Q: The target is a limonene-1,2-epoxide hydrolase domain-containing protein from Alphaproteobacteria: MSGALEEVLSFFGEWGLAKADMIEAMRRRFTDQTVWENVGIATTVGFGQAMVFLEGFSAQYPFERGEVIVHHAAVIGNVVLTERTDIFYDAADKAIATIRLMGIFEMDGPKILAWRDYFDTKAGF

The starting minibinder is: SLSFKEADQIVMDIAAKLNDSQLEQYLSSIREFLAKEKYPKEEIDEFFEKIREMLKKNGLPHIKFGQ

This is the structural model for those sequences.
């Protein structure tokens, strides 16, 4: 139970660093069946599709590193709910995308089965 | 693999937000990424043939991407 929360917080600790760390964090946790939904924008299944989406985001917002600020988190069984702010920075450390969001993770040990992020799509997507 | 299928529509949805230069760079980046991840060349080629067909149908036959 607390394991799911710890796994998600650990994921964010790696995901919210350099872009290469973000990709590796996802590679280690996504399965071929992982459903990642950026609600209102795209749903991907598996790591390959997730990277197609991430590269599209990078084409619009050329970032070098991210930052994840977790404001609140809660866990119910294998489901983790997060309120957070994700910030993406360019090579000059300028914030080029800032996204306030609510996220839901469905976990299986260290693996992510599903990840849905809810945010205002008019904020820069 | 099968997890890679259906990514063509994701690409096209993103493409609607990009200008020609961004789109060419995006497609090239995807090809480079898939090669780096050691996806079979046949799967990569099949994916980009689908993308090429979809670009043509959407009035973008001129878009160049990774060789």
């Amino acid at each position: 139970m607390s394991g799911a929360l710890e796994e998600v917080l650990s994921f964010f600790g790696e995901w919210g660093l350099a872009k290469a760390d973000m990709i590796e964090a996802m590679r280690r946790r996504f399965t071929d069946q992982t459903v990642w939904e950026n609600v209102g924008i795209a749903t991907t299944v598996g790591f390959g599709q997730a990277m197609v989406f991430l590269e599209g985001f990078s084409a619009q917002y050329p970032f070098e590193r991210g930052e994840v600020i977790v404001h609140h988190a809660a866990v119910i069984g294998n489901v983790v709910l997060t309120e957070r702010t994700d910030i993406f920075y360019d090579a000059a450390d300028k914030a080029i995308a800032t996204i306030r969001l609510m996220g839901i993770f469905e976990m299986d040990g260290p693996k992510i089965l599903a990840w849905r992020d809810y945010f205002d799509t008019k904020a820069g997507f | 693999s099968l997890s890679f299928k259906e990514a063509d529509q994701i690409v096209m949805d993103i493409a609607a937000k990009l200008n020609d230069s961004q789109l060419e760079q995006y497609l090239s980046s995807i090809r480079e990424f898939l090669a780096k991840e050691k996806y079979p060349k046949e799967e990569i080629d099949e994916f980009f043939e689908k993308i090429r067909e979809m670009l043509k149908k959407n009035g973008l036959p001129h878009i160049k991407f990774g060789q």

A: All structures and binding changes here are computed predictions, not measurements.

Q: The binder's K17, in helix 1, rests against the target's Q60. Is the K17E candidate predicted to bind more or less avidly than the starting design?

A: Less avidly, and the model cannot place it reliably on the target. Glutamate shortens the side chain and reverses its charge, either of which might spoil the contact. The starting design remains the running best.

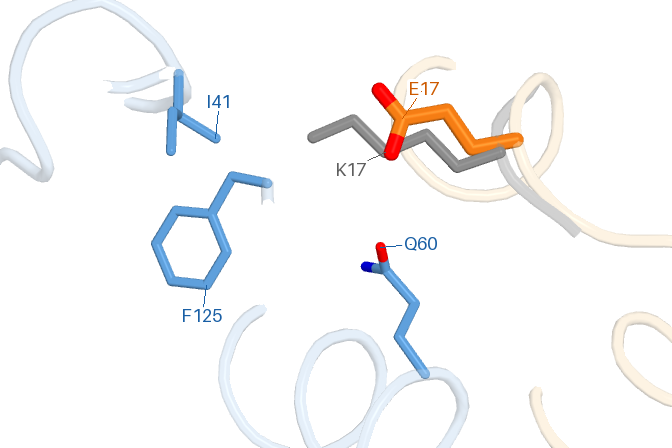
K17E overlaid on the earlier pose near target I41, Q60 and F125, with the old side chain gray, the new one orange and target residues blue. In every panel, a dashed line is a polar contact in that particular model; a bond that most other predictions lack is treated as absent in the text.

Q: The binder's S21, in helix 2, has no lasting target contact. Does S21E undermine the running best's predicted binding?

A: No, it builds on it and is kept. E21 makes no lasting contact either, and binder K17 and I30 lose their packing with target Q60 and V52, so the contacts don't explain the gain.

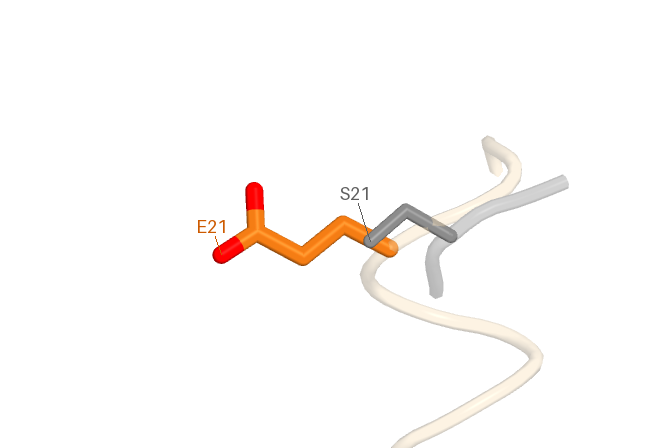
S21E, with no target residue close enough to show.

Q: The binder's M54, in helix 3, also lies off the interface. What does M54K do to modelled binding?

A: It strengthens it, giving a new running best. K54 stays off the target, but binder I10 now meets target F53, so the benefit may be indirect.

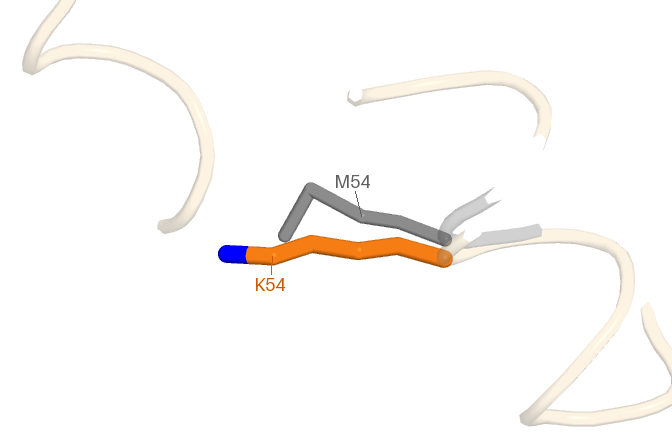
M54K, with no target residues nearby.

Q: The binder's loop residue S3 hydrogen-bonds through backbone to target Q49, and I10 in helix 1 contacts Q49, V52 and F53. Its Y26, in helix 2, hydrogen-bonds to target V52's backbone and lies against E55, G56 and A59. Do S3W, I10L and Y26D together improve predicted binding?

A: No, they bring a large regression, with no dependable docking. Aspartate probably cannot replace tyrosine's broad ring or far-reaching hydroxyl, but no single mutation can be blamed.

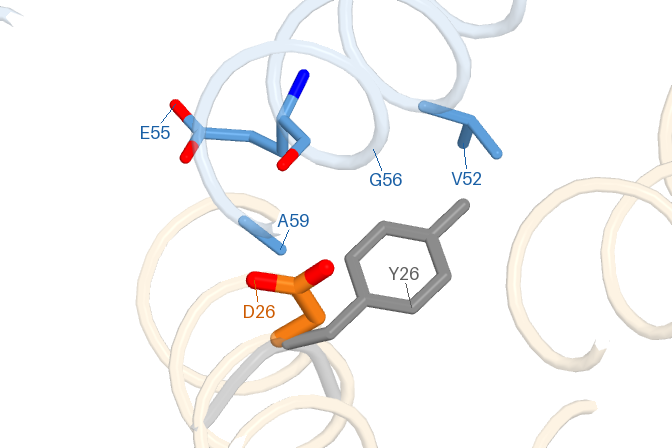
Y26D overlaid on the earlier pose beside target V52, E55, G56 and A59.

Q: The binder's K17 touches target Q60 in the running best. Is K17I bad news for predicted binding?

A: Yes, binding suffers badly and the placement becomes uncertain. Both an acidic and a hydrophobic replacement fall short, suggesting that lysine's flexible reach or positive charge matters here.

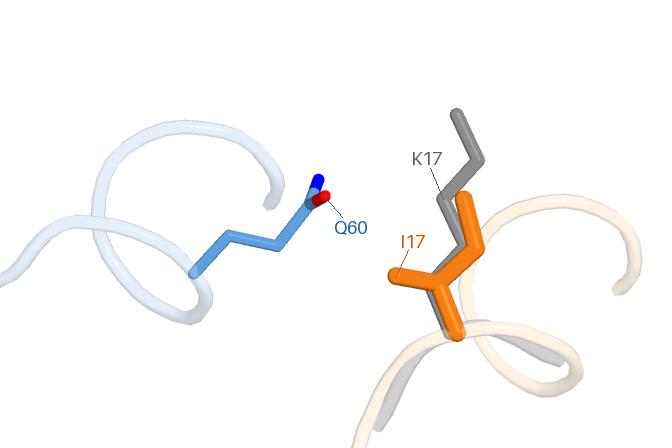
K17I overlaid on the earlier pose beside target Q60.

Q: The binder's A7, in helix 1, sits against target V52. How does A7V look for modelled binding?

A: Poor; binding deteriorates, and the mutation is dropped. V7 still contacts V52, so its extra bulk apparently buys nothing, and branching next to the backbone may suit the helix less well than alanine.

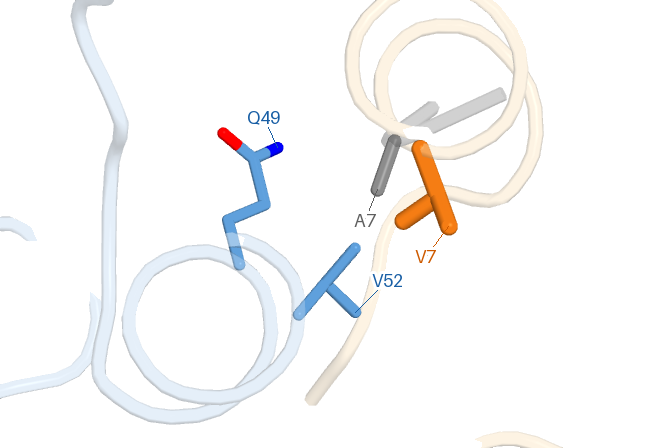
A7V beside target Q49 and V52.

Q: In the binder's opening loop, L2 has no stable contact and S3 has its backbone hydrogen bond to target Q49. Its E6, in helix 1, just grazes Q49. With L2M, S3D and E6T, is the candidate expected to bind more or less avidly?

A: More avidly, and all three carry forward. M2 settles against target G48, Q49 and V52, D3 keeps the backbone bond, and T6 still only brushes Q49. Binder I30 also picks up target E55. Methionine's flexible chain plausibly extends the interface, though this candidate cannot separate the three effects.

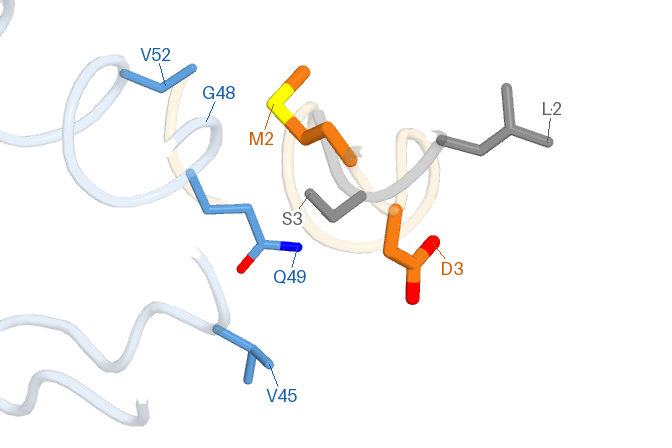
L2M and S3D beside target V45, G48, Q49 and V52.

Q: The binder's L18, in the loop after helix 1, nestles against target A59 and Q60. Does L18Y undermine predicted binding?

A: Yes, severely, leaving no trustworthy binding arrangement. Tyrosine's rigid ring may be a poor fit where leucine meets this target helix.

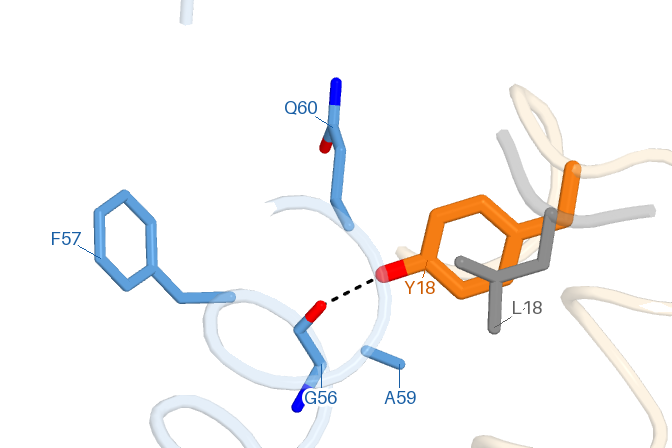
L18Y near target G56, F57, A59 and Q60.

Q: The binder's E37, in helix 2, forms a salt bridge with target R27. What does E37N do to computed binding?

A: It weakens it greatly. N37 still hydrogen-bonds to R27, but a neutral amide seems a poor substitute for a carboxylate opposite arginine's positive charge.

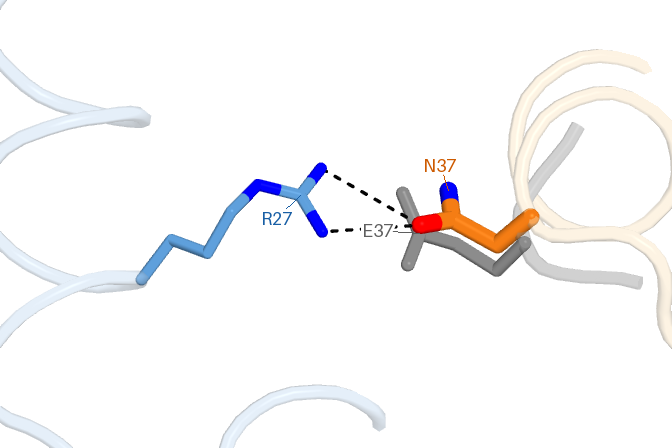
E37N beside target R27.

Q: Returning to the binder's L18, against target A59 and Q60, does L18P represent a predicted improvement?

A: No, a steep regression, with no reliable placement. Proline shortens the side chain and constrains the backbone. Together with the tyrosine result, this suggests that the site depends on leucine's particular shape.

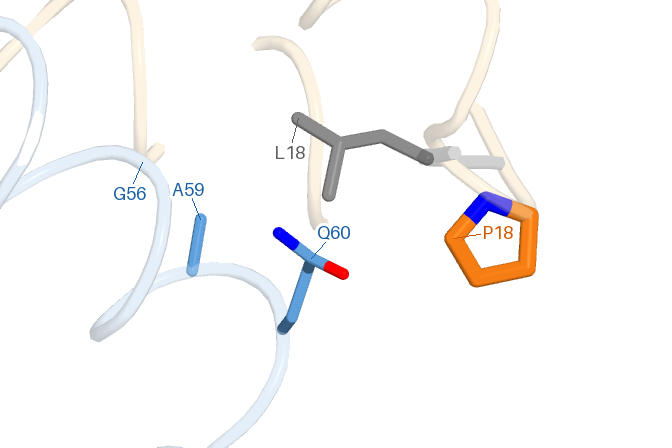
L18P overlaid on the earlier pose near target G56, A59 and Q60.

Q: The binder's Y39, in the loop after helix 2, only skims target G48. Is Y39R bad news for modelled binding?

A: Yes, binding suffers heavily, and the docking is uncertain. So light a contact doesn't explain that; the ring may help support the binder's own fold.

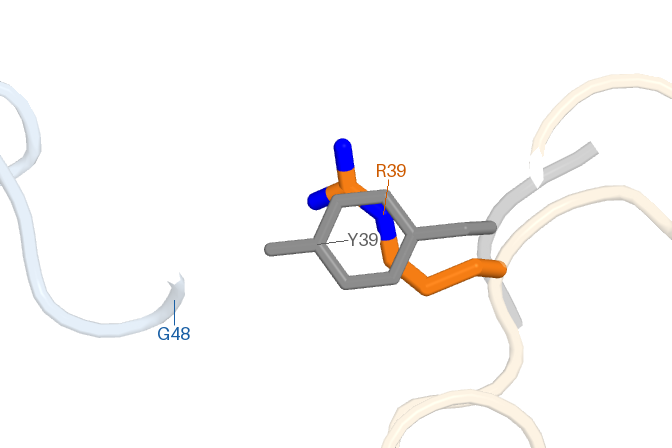
Y39R near target G48.

Q: The binder's M2 lies across target G48, Q49 and V52. How does M2V look for predicted binding?

A: Poor; binding deteriorates. V2 holds no lasting contact, and binder I30 loses target E55, although binder A7 gains target V52. Valine is probably too short. This single change supports a contribution from methionine itself, and M2 stays.

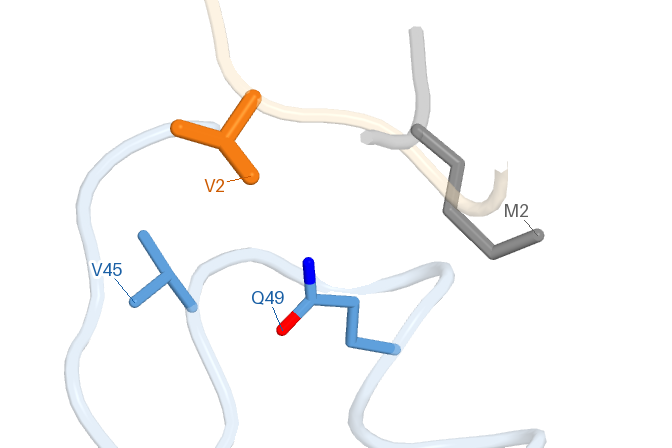
M2V near target V45 and Q49, with the old binder overlaid on the new pose.

Q: The binder's E37 pairs with target R27. Is the E37L candidate expected to bind more or less avidly than the running best?

A: Far less avidly. L37 leans on target F47 instead, and binder F33 loses target G48. Neither neutral replacement matches glutamate, which points to the charge pairing as what counts.

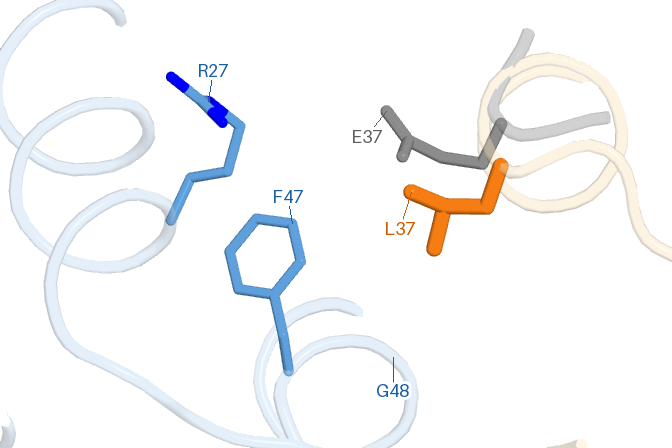
E37L beside target R27, F47 and G48.

Q: The binder's I14, in helix 1, contacts target F53 and G56, its L18 meets A59 and Q60, and its Y39 grazes G48. Do I14V, L18E and Y39D undermine predicted binding?

A: Yes, drastically, and the model finds no convincing placement. Trimming one hydrophobic side chain and replacing two more with acids probably erodes packing, but the individual costs are unknown.

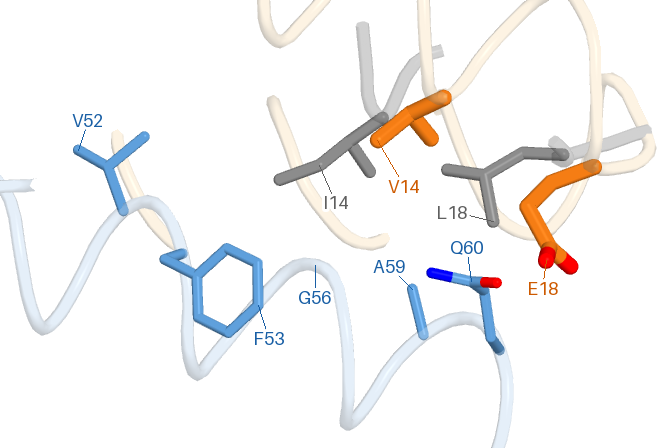
I14V and L18E overlaid on the earlier pose near target V52, F53, G56, A59 and Q60.

Q: The binder's M2 covers target G48, Q49 and V52, while its Y26 bonds to V52's backbone and covers E55, G56 and A59. Its E43, in helix 3, has no regular contact. What do M2L, Y26L and E43N do to computed binding?

A: They weaken it sharply, leaving the pose in doubt. Leucine lacks the hydroxyl for Y26's hydrogen bond, a likely cost, although position 26 is never changed alone.

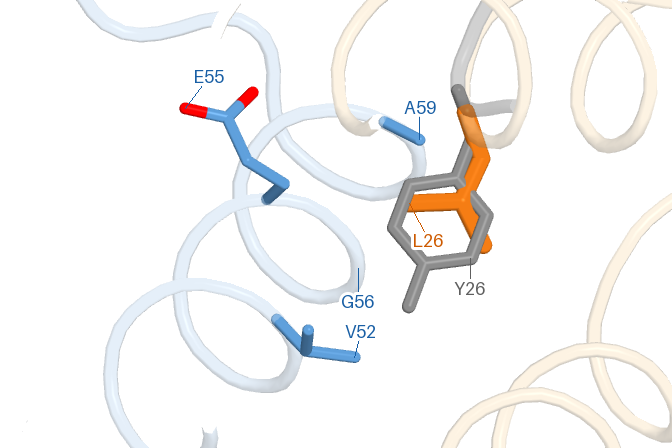
Y26L beside target V52, E55, G56 and A59.

Q: The binder's F4, in helix 1, makes no sustained target contact. Does F4W represent an improvement in predicted binding?

A: Yes, an improvement, and it joins the running best. W4 makes no sustained contact either, so the interface offers no explanation. The larger ring might steady the binder itself.

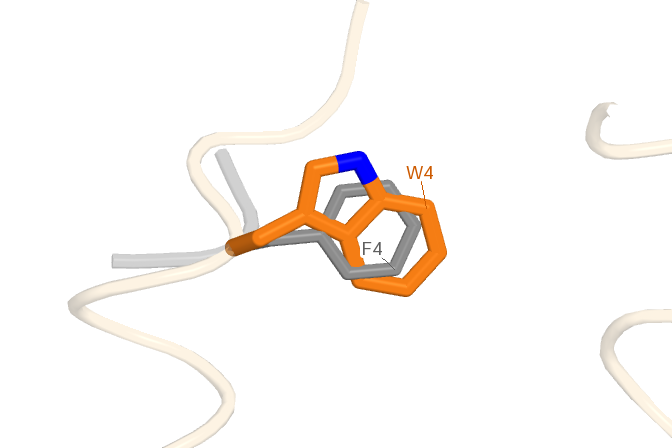
F4W, with no target residue within drawing range.

Q: The binder's P61, in the loop after helix 3, is off the interface. Is P61E bad news for modelled binding?

A: No, it's neutral news, with binding about the same. E61 also stays off the target, and the running best keeps its proline.

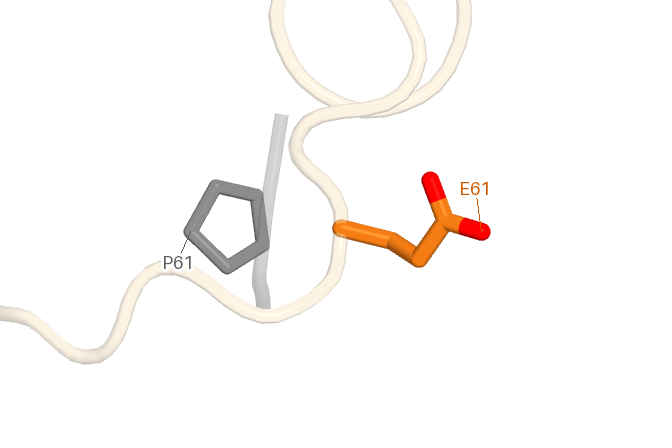
P61E, with no target residues close by.

Q: Which design is best overall?

A: The one carrying L2M, S3D, F4W, E6T, S21E and M54K. It is predicted to bind far better than the start, with a confidently modelled interface. Its sequence is: SMDWKTADQIVMDIAAKLNDEQLEQYLSSIREFLAKEKYPKEEIDEFFEKIREKLKKNGLPHIKFGQ

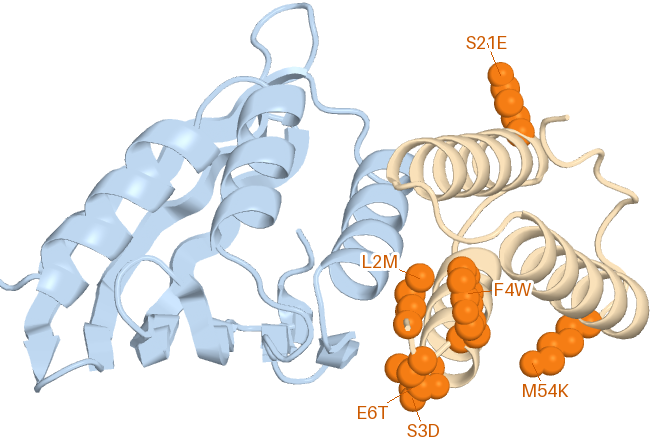
The final complex, with the target pale blue, the binder pale orange and side chains that differ from the start as orange spheres.

Q: What does this target want from a binder?

A: The predictions favor mostly hydrophobic coverage of the target's helical stretch from F47 to Q60. Binder M2 reaches G48 and Q49, I10 and I14 cover V52, F53 and G56, I30 meets V52 and E55, and F33 covers F47, G48 and M51. Binder Y26 supplies both a ring for packing and a hydrogen bond to target V52's backbone, though the evidence for I10, I14 and Y26 comes from combined mutations, and I30 and F33 are untested.

Around that patch, the predictions favor lysine at binder position 17 and leucine at 18 by target Q60, and an acid at 37 opposite target R27. Binder D3 adds a backbone hydrogen bond to target Q49, and binder Q22 bonds to target A59's backbone. Off the interface, the binder's W4, E21 and K54 are favored for reasons that remain unclear.

The predictions argue against neutralizing binder position 37, shortening position 2, enlarging position 7, or replacing K17, L18 or Y39, even though that tyrosine scarcely meets the target.